# Editing a minibinder against an Lcl C-terminal domain

The target is the Lcl C-terminal domain-containing protein from Vitreoscilla filiformis.

Target sequence: MLLGGGAVQAQAPEQSEASRFVYSASGDAVTDTKTGRTWRRCSAGQTWNGNSCIGSMALFTHDQAIAYAQTQAGWRLPTARELGSLVDRTRSKPAINVTAFPNTSSTGYWTSSTLVGYPDYAWSVYFFVGYVNASARSTNRLHVRLVR

Starting binder sequence: MVKVTVFDDDDDDDGDDPSTRTAYVDVESARPVELDEFDDFDAYEVTAYDADGEELDGVFLILVDPDNGDALVLTRSDDGLWYAQPFPAEALQ

The predicted pose of the binder on its target:
């Protein structure tokens, strides 16, 4: 037998809800097995302390969010579809798995997705009940969660 | 009627933008609803139509911020997410 899939039985004790989200070795990133995307666990401005996301969440205009993401090698601003996939309708305020994403704001997070015909707007995801909002790029200041 | 853009995710291509369609909201159909997930807003359910005058299926909501009167129209797509966009508050007068 080839070493298929590596140590495929290594995951036995962490089943149930936690099996969707697989943490990196450092614990500061998480892979969503439902989509195959890897996320920073902390919102921009926060720091992973080994156990949780601490510090103040930064707020950005859309252009500032794009510029910030460009400083983060290997990471990018998510699309609306990608960020919306984190919405967990079994929760509210915020509507997200807060074990995987500690201290996530219940307010808006920018995406890279734009509105055709509406250049002053970009899509954002608001997590208090989980919805996608057309947010004004220059006047709204929203949070960022990076993806790869 | 008020022309709005309906956003949904019914195609799965590599584009990052939701698909869009045009809808026409009948503001005269508005009726108050109580929705726990939007308890900070005055919420109204409305009827909307396509360009051919056919009533659209699905839920269309108008949310009004009671503090400043700003309004959003929300539609729910097949992916189960609400899509919100500004709605002209003066149309509710």
């Amino acid at each position: 037998m080839l070493l298929g899939g590596g140590a495929v039985q290594a995951q036995a004790p962490e089943q149930s809800e936690a099996s969707r989200f697989v943490y990196s070795a450092s614990g500061d990133a998480v892979t969503d097995t439902k989509t195959g995307r890897t996320w920073r666990r902390c919102s921009a401005g926060q720091t992973w302390n080994g156990n949780s996301c601490i510090g103040s969440m930064a707020l950005f205009t859309h252009d500032q969010a794009i510029a910030y993401a460009q400083t983060q090698a290997g990471w990018r601003l998510p699309t609306a579809r990608e960020l919306g996939s984190l919405v967990d309708r079994t929760r509210s305020k915020p509507a997200i798995n807060v074990t995987a994403f500690p201290n996530t704001s219940s307010t808006g997070y920018w995406t890279s997705s734009t509105l055709v015909g509406y250049p002053d707007y970009a899509w954002s995801v608001y997590f208090f009940v989980g919805y996608v909002n057309a947010s004004a790029r220059s006047t709204n200041r929203l949070h960022v969660r990076l993806v790869r | 009627m008020v022309k709005v853009t309906v956003f949904d995710d019914d195609d799965d291509d590599d584009g990052d933008d939701p698909s869009t369609r045009t809808a026409y909201v009948d503001v005269e159909s508005a009726r108050p609803v109580e929705l726990d997930e939007f308890d900070d807003f005055d919420a109204y359910e409305v009827t909307a139509y396509d360009a051919d005058g056919e009533e659209l299926d699905g839920v269309f909501l108008i949310l009004v911020d009671p503090d400043n009167g700003d309004a959003l129209v929300l539609t729910r797509s097949d992916d189960g997410l609400w899509y919100a966009q500004p709605f002209p508050a003066e149309a509710l007068q």

All structures and binding outcomes here come from computation, and none has been measured.

## Asp16His, Asp17Ala and Gly80Tyr

This candidate is predicted to bind worse than the starting design, which serves as the first reference. In the reference, binder loop residue Asp16 has no lasting contact, Asp17 grazes target Ser113 and Thr114, and Gly80 makes a backbone hydrogen bond to target Arg89. The edited binder cannot be placed reliably on the target. A bulky ring replacing glycine may disturb that bond, but the three edits cannot be separated.

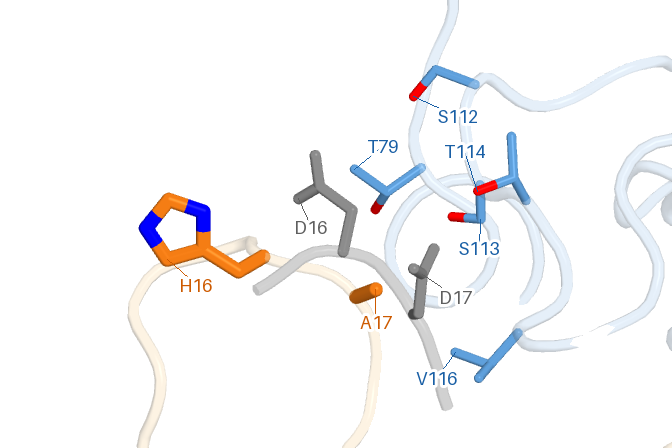
Asp17Ala and Asp16His near target Thr79, Ser113 and Thr114, with old side chains in gray, new ones in orange and target residues in blue. Dashes in these pictures mark polar contacts in a single prediction; the text goes by what most predictions agree on, which may be fewer bonds.

## Asp17Thr, Tyr83Leu and Ala84Asp

Together these edits are predicted to be harmful. Binder Tyr83 and Ala84 lie in the sixth strand, which pairs with a target strand. Tyr83 rests against target Trp123 and Val132, while Ala84 touches target Tyr131 and Asn133 and forms backbone hydrogen bonds with Val132 and Ala134. No dependable complex emerges. Losing an aromatic ring and crowding a charge into the pairing are both plausible causes, though the loop edit may also contribute.

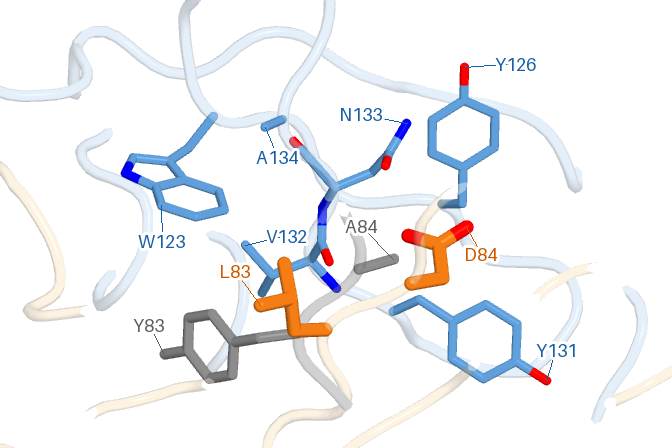
Ala84Asp and Tyr83Leu beside target Trp123, Tyr131, Val132 and Asn133.

## Phe38Leu and Leu81Glu

Predicted binding worsens with this pair, and the binder's position becomes uncertain. In the reference, binder Phe38 reaches from a loop to target Val129, and Leu81, in the sixth strand, covers target Gly84 and Val87. Both contacts are nonpolar, so a smaller side chain at one and a carboxylate at the other may be poor fits.

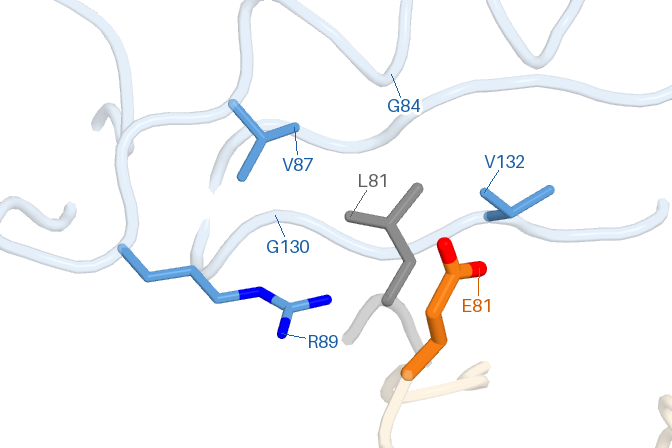
Leu81Glu near target Gly84, Val87 and Arg89.

## Glu37Leu and Ala84Ser

The candidate is predicted to bind worse. Binder Glu37 originally lies against target Val129, and Ala84 sits within the strand pairing. Leucine might seem a natural partner for valine, and serine adds only a hydroxyl to alanine, yet the model finds no convincing arrangement. The contacts do not reveal which edit is responsible.

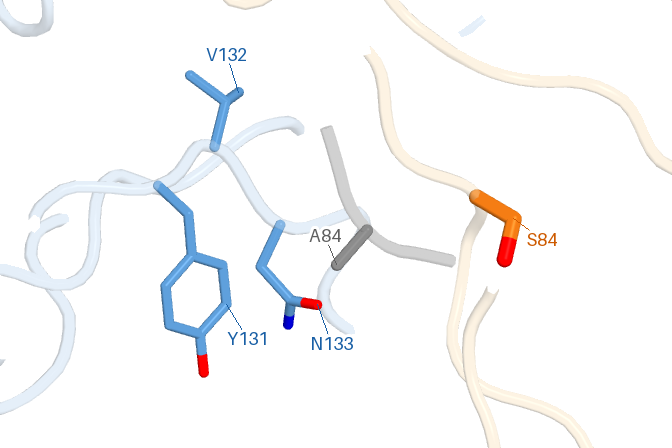
Ala84Ser beside target Tyr131, Val132 and Asn133, with the variant laid onto the reference's pose.

## Thr5Pro, Leu74Phe and Arg76Glu

This combination is predicted to bind far better and becomes the reference. In the binder's first strand, Pro5 replaces a hydrogen bond to target Tyr118 with packing against it. In the fifth strand, Phe74 reaches target Tyr131, where leucine had no consistent contact. Binder Arg76 had placed a positive charge near target Arg89, and Glu76 turns that likely repulsion into a salt bridge.

Elsewhere, binder Pro18 gains a backbone hydrogen bond to target Trp123, binder Thr20 settles against the same residue, and binder Phe41 meets target Phe128. All three edits make chemical sense, but none can claim the gain alone.

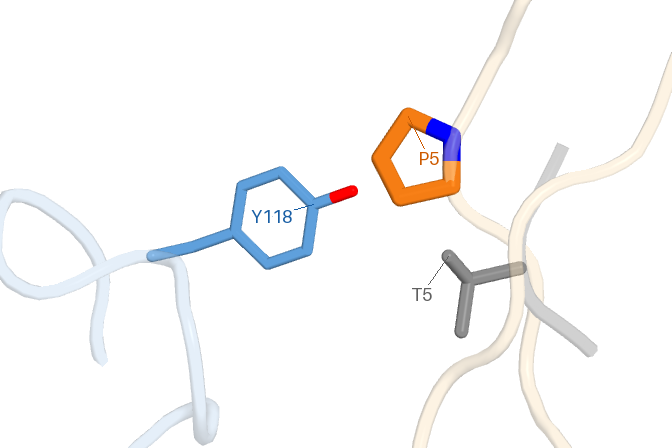
Thr5Pro beside target Tyr118.

## Asp16Tyr, Asp40Arg and Phe41Ile

These three loop edits are predicted to be very harmful, leaving no trustworthy model of the complex. In the reference, binder Asp16 touches target Thr79, Asp40 forms a salt bridge with target Lys93, and Phe41 contacts target Phe128. Arginine would bring a positive charge toward the lysine, and isoleucine removes an aromatic pairing. Either could account for much of the loss.

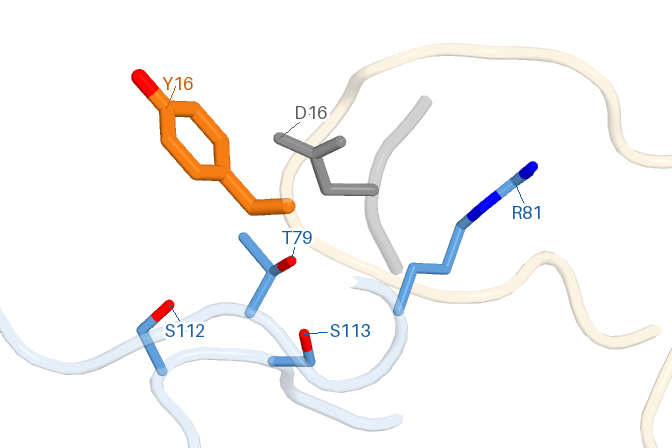
Asp16Tyr near target Thr79, Arg81 and Ser113.

## Phe38Thr and Leu72Val

With both side chains shortened, the candidate is predicted to bind far worse. Binder Thr38 only brushes target Val129, although Val72, in the fifth strand, keeps leucine's contact with target Tyr131. The binder shifts, bringing its Trp82 against that tyrosine. It loses the Pro18 hydrogen bond to target Trp123, the Phe74 contact with target Tyr131 and the Glu76 bridge to target Arg89. Reduced nonpolar bulk may loosen the fit well beyond the edited sites.

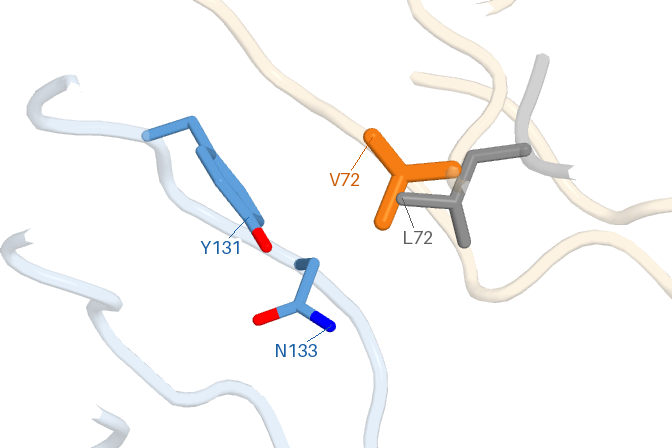
Leu72Val beside target Tyr131 and Asn133.

## Pro18Asn and Gly80Pro

A large loss of binding is predicted, and the binder has no well-defined placement. Its Pro18 had nestled against target Ala80 and Trp123, and its Gly80 had hydrogen-bonded through the backbone to target Arg89. Removing one proline frees a loop, while adding another restricts a strand, so either edit might disrupt the backbone shape these contacts require.

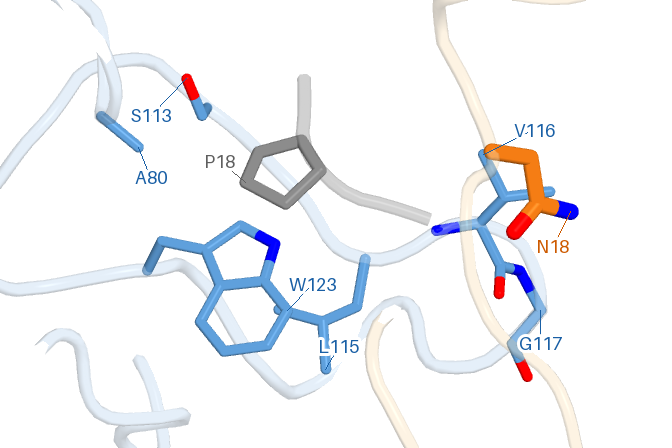
Pro18Asn near target Ala80 and Trp123, with the variant laid onto the reference's pose.

## Tyr83His

On its own, this edit is predicted to be very harmful. Binder Tyr83 lies against target Trp123 and Val132, and with histidine the complex can no longer be modelled reliably. Histidine is aromatic but smaller and more polar. Together with the earlier leucine candidate, this suggests that the site needs a large ring with a broad nonpolar face.

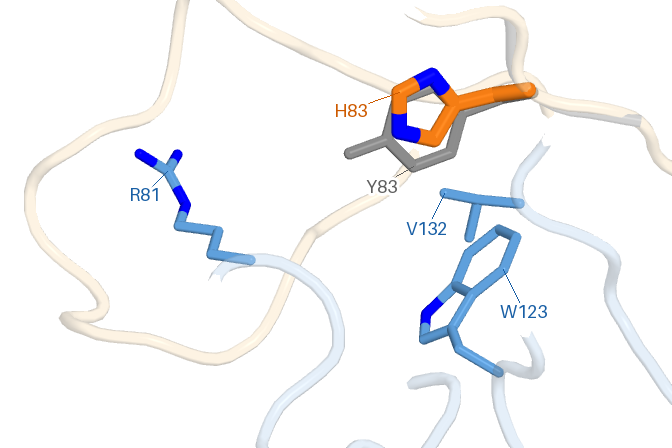
Tyr83His beside target Arg81, Trp123 and Val132.

## Asp16Ala and Phe74Tyr

The pair is predicted to bind worse. Binder Ala16 exchanges contact with target Thr79 for a backbone hydrogen bond to target Arg81, while binder Tyr74 fails to hold target Tyr131, perhaps because its hydroxyl is awkward to accommodate. Binder Leu81 moves from target Val87 to Val132, and binder Trp82 meets target Tyr131. A salt bridge that the reference makes between binder Glu37 and target Arg89 disappears. The new contacts apparently do not repay the losses.

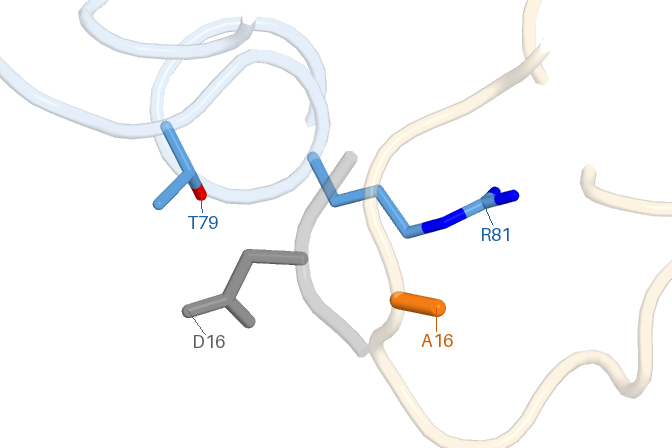
Asp16Ala near target Thr79 and Arg81.

## Thr20Val and Asp40Glu

This candidate is predicted to bind better, and both edits pass into the reference. The contact partners stay the same: binder position 20, in the second strand, touches target Trp123, and position 40 forms a salt bridge with target Lys93. Valine swaps threonine's hydroxyl for a methyl, which may suit the tryptophan ring, while glutamate offers the same charge with longer reach. Either refinement could explain the gain.

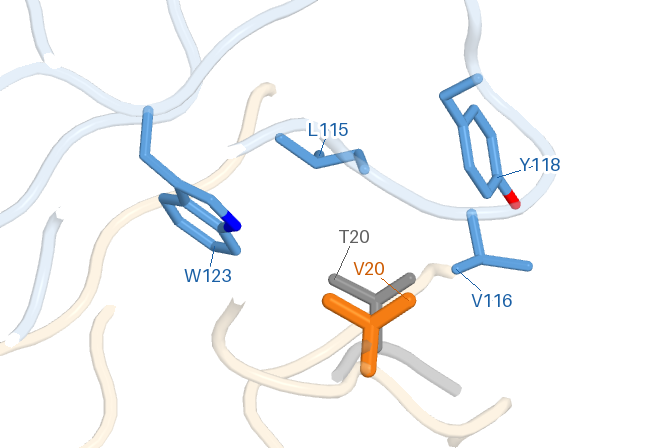
Thr20Val near target Leu115, Tyr118 and Trp123.

## Gln85Leu

The edit is predicted to be helpful and is carried forward. Binder Gln85, in the sixth strand, only skims target Trp123 and Ala134, whereas leucine fits against both. Neighbouring binder Ala84 also regains contact with target Asn133. Because this edit stands alone, the gain belongs to it, probably through better burial of a nonpolar patch beside the strand pairing.

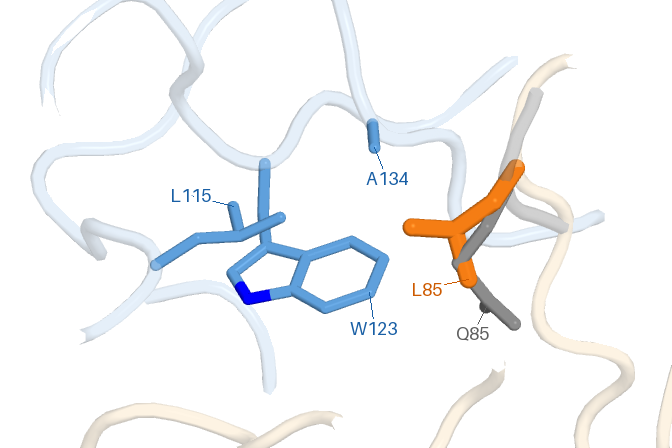
Gln85Leu beside target Leu115, Trp123 and Ala134.

## Ala84His and Leu85Ile

Far worse binding is predicted for this pair, with no credible bound arrangement. Histidine adds bulk where binder Ala84 lies close to target Tyr131 and Asn133. Isoleucine remains nonpolar but branches nearer the backbone, which may spoil the fit to target Trp123 and Ala134. Aspartate, serine and histidine at position 84 all appear in poorer candidates, suggesting a tight nonpolar space, although each comes with other edits.

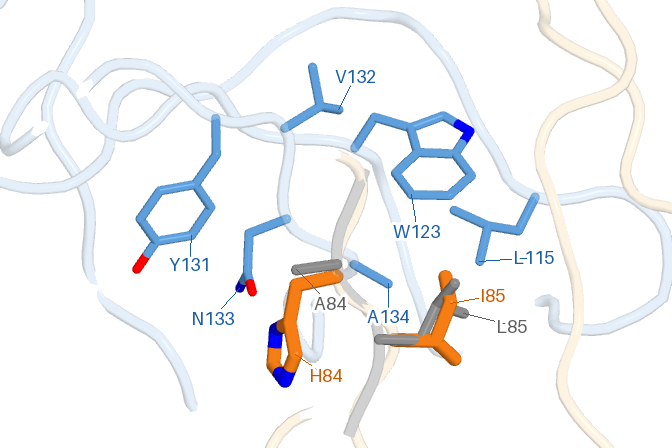
Ala84His and Leu85Ile near target Trp123, Tyr131, Asn133 and Ala134.

## Pro5Ala, Pro18Ser and Glu40Gln

The candidate is predicted to bind far worse. Binder Ala5 makes only glancing contact with target Tyr118. Ser18 still touches target Trp123 but loses the hydrogen bond to it and the contact with target Ala80. Neutral Gln40 stays against target Phe128 but gives up the salt bridge with target Lys93.

Binder Phe7 gains contact with target Trp123, but binder Asp17, Val20 and Glu37 lose their links to target Ser113, Trp123 and Arg89, respectively. The damage may be cumulative.

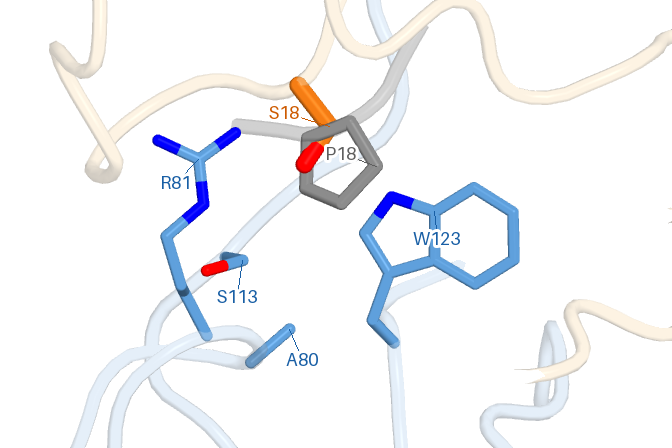
Pro18Ser near target Ala80, Ser113 and Trp123.

## Pro18Ile and Leu81Tyr

These edits are predicted to be harmful. Binder Ile18 preserves the packing with target Ala80 and Trp123 but not the backbone hydrogen bond, and binder Asp17 loses target Ser113. Proline may therefore supply loop shape as well as nonpolar surface. Binder Tyr81, although larger than leucine, only grazes target Gly84, Val87 and Arg89, so added size brings no closer fit.

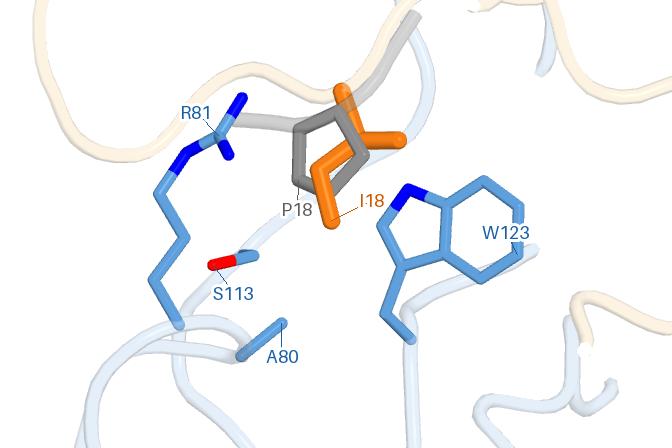
Pro18Ile near target Ala80, Ser113 and Trp123.

## Asp13Pro and Asp39Ser

This candidate is predicted to bind better and replaces the reference. Neither binder aspartate has a persistent target contact. Afterward, Pro13 lightly touches target Arg81, and Ser39 still has no partner. The contacts do not explain the gain, though a stiffer loop or less crowding of negative charge within the binder might.

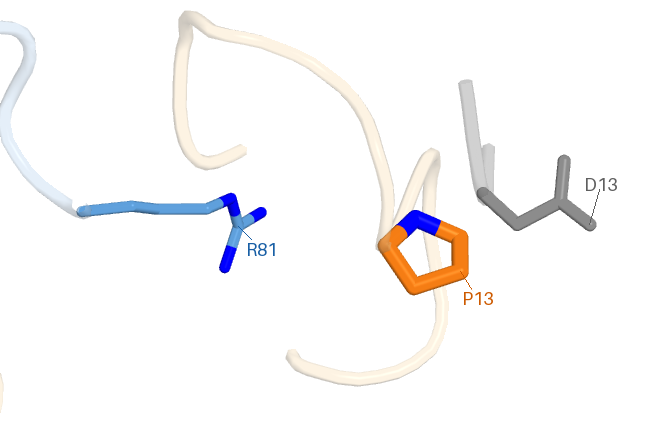
Asp13Pro near target Arg81.

## Phe41Ser

This single edit is predicted to make binding far worse. Binder Phe41 rests against target Phe128, and small, polar serine cannot sustain the contact. Binder Asp17 also loses its packing with target Thr114. The result points to the aromatic pairing as an anchor, consistent with the earlier candidate carrying isoleucine here.

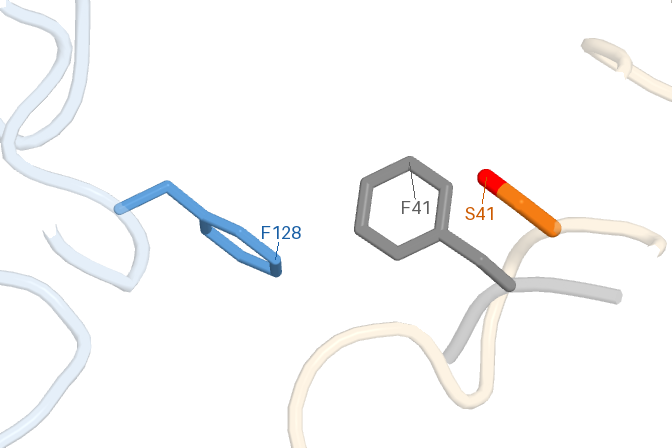
Phe41Ser beside target Phe128.

## Pro18Ile and Pro86Trp

The combination is predicted to be very harmful, and the binder's placement becomes unreliable. In the reference, binder Pro18 contacts target Ala80 and Trp123, while binder Pro86, in the sixth strand, touches target Tyr121. Ile18 still allowed a defined complex when paired with Tyr81, so suspicion falls on the bulky tryptophan, although that edit is never tested alone.

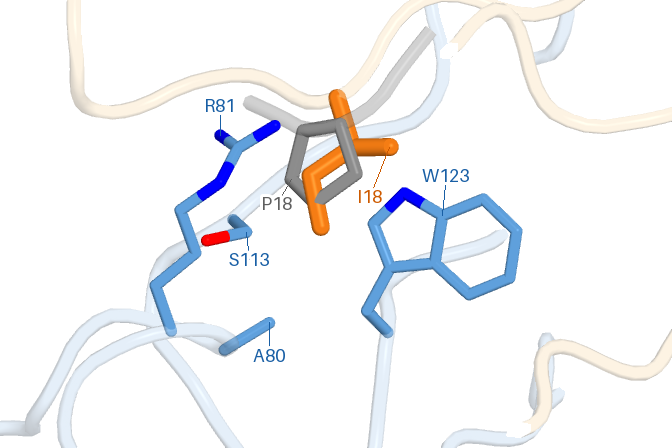
Pro18Ile near target Ala80, Arg81 and Trp123.

## What the target wants from a binder

The best design overall carries Thr5Pro, Asp13Pro, Thr20Val, Asp39Ser, Asp40Glu, Leu74Phe, Arg76Glu and Gln85Leu. It is predicted to bind far better than the starting design, with a confidently modelled interface.

Best binder sequence: MVKVPVFDDDDDPDGDDPSVRTAYVDVESARPVELDEFSEFDAYEVTAYDADGEELDGVFLILVDPDNGDALVFTESDDGLWYALPFPAEALQ

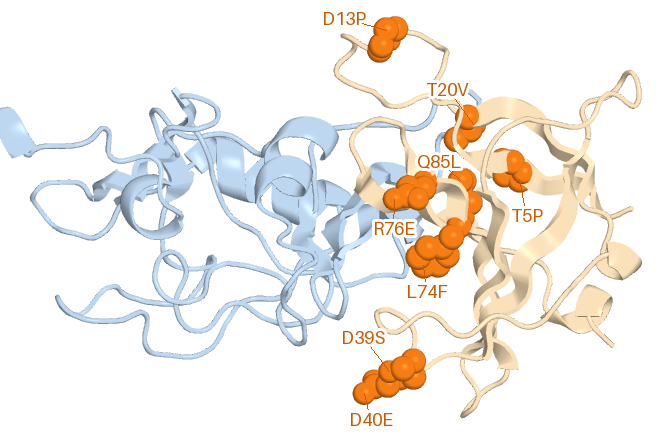
The whole final complex, with the target in pale blue, the binder in pale orange and side chains that differ from the start as orange spheres.

The predictions favor a binder strand that pairs, through the backbones of Trp82 and Ala84, with target Val132 and Ala134. Around that pairing they favor nonpolar cover for the target's aromatic rings. Binder Pro18, Val20, Tyr83 and Leu85 gather at target Trp123, binder Phe41 meets target Phe128, and binder Phe74 meets target Tyr131. Binder Pro5 and Pro86 lie against target Tyr118 and Tyr121, while binder Phe38 and Leu81 cover target Val129 and Val87. Single edits give the firmest support to tyrosine at 83, leucine at 85 and phenylalanine at 41.

The predictions also favor acidic side chains opposite the target's positive charges, with binder Glu37 and Glu76 facing target Arg89, and binder Glu40 facing target Lys93. They weigh against shrinking the aromatic anchors or making them more polar. Less directly, since the evidence comes from combined edits, they weigh against placing positive charge near those basic residues, enlarging binder Gly80, Ala84 or Pro86, and replacing binder Pro18.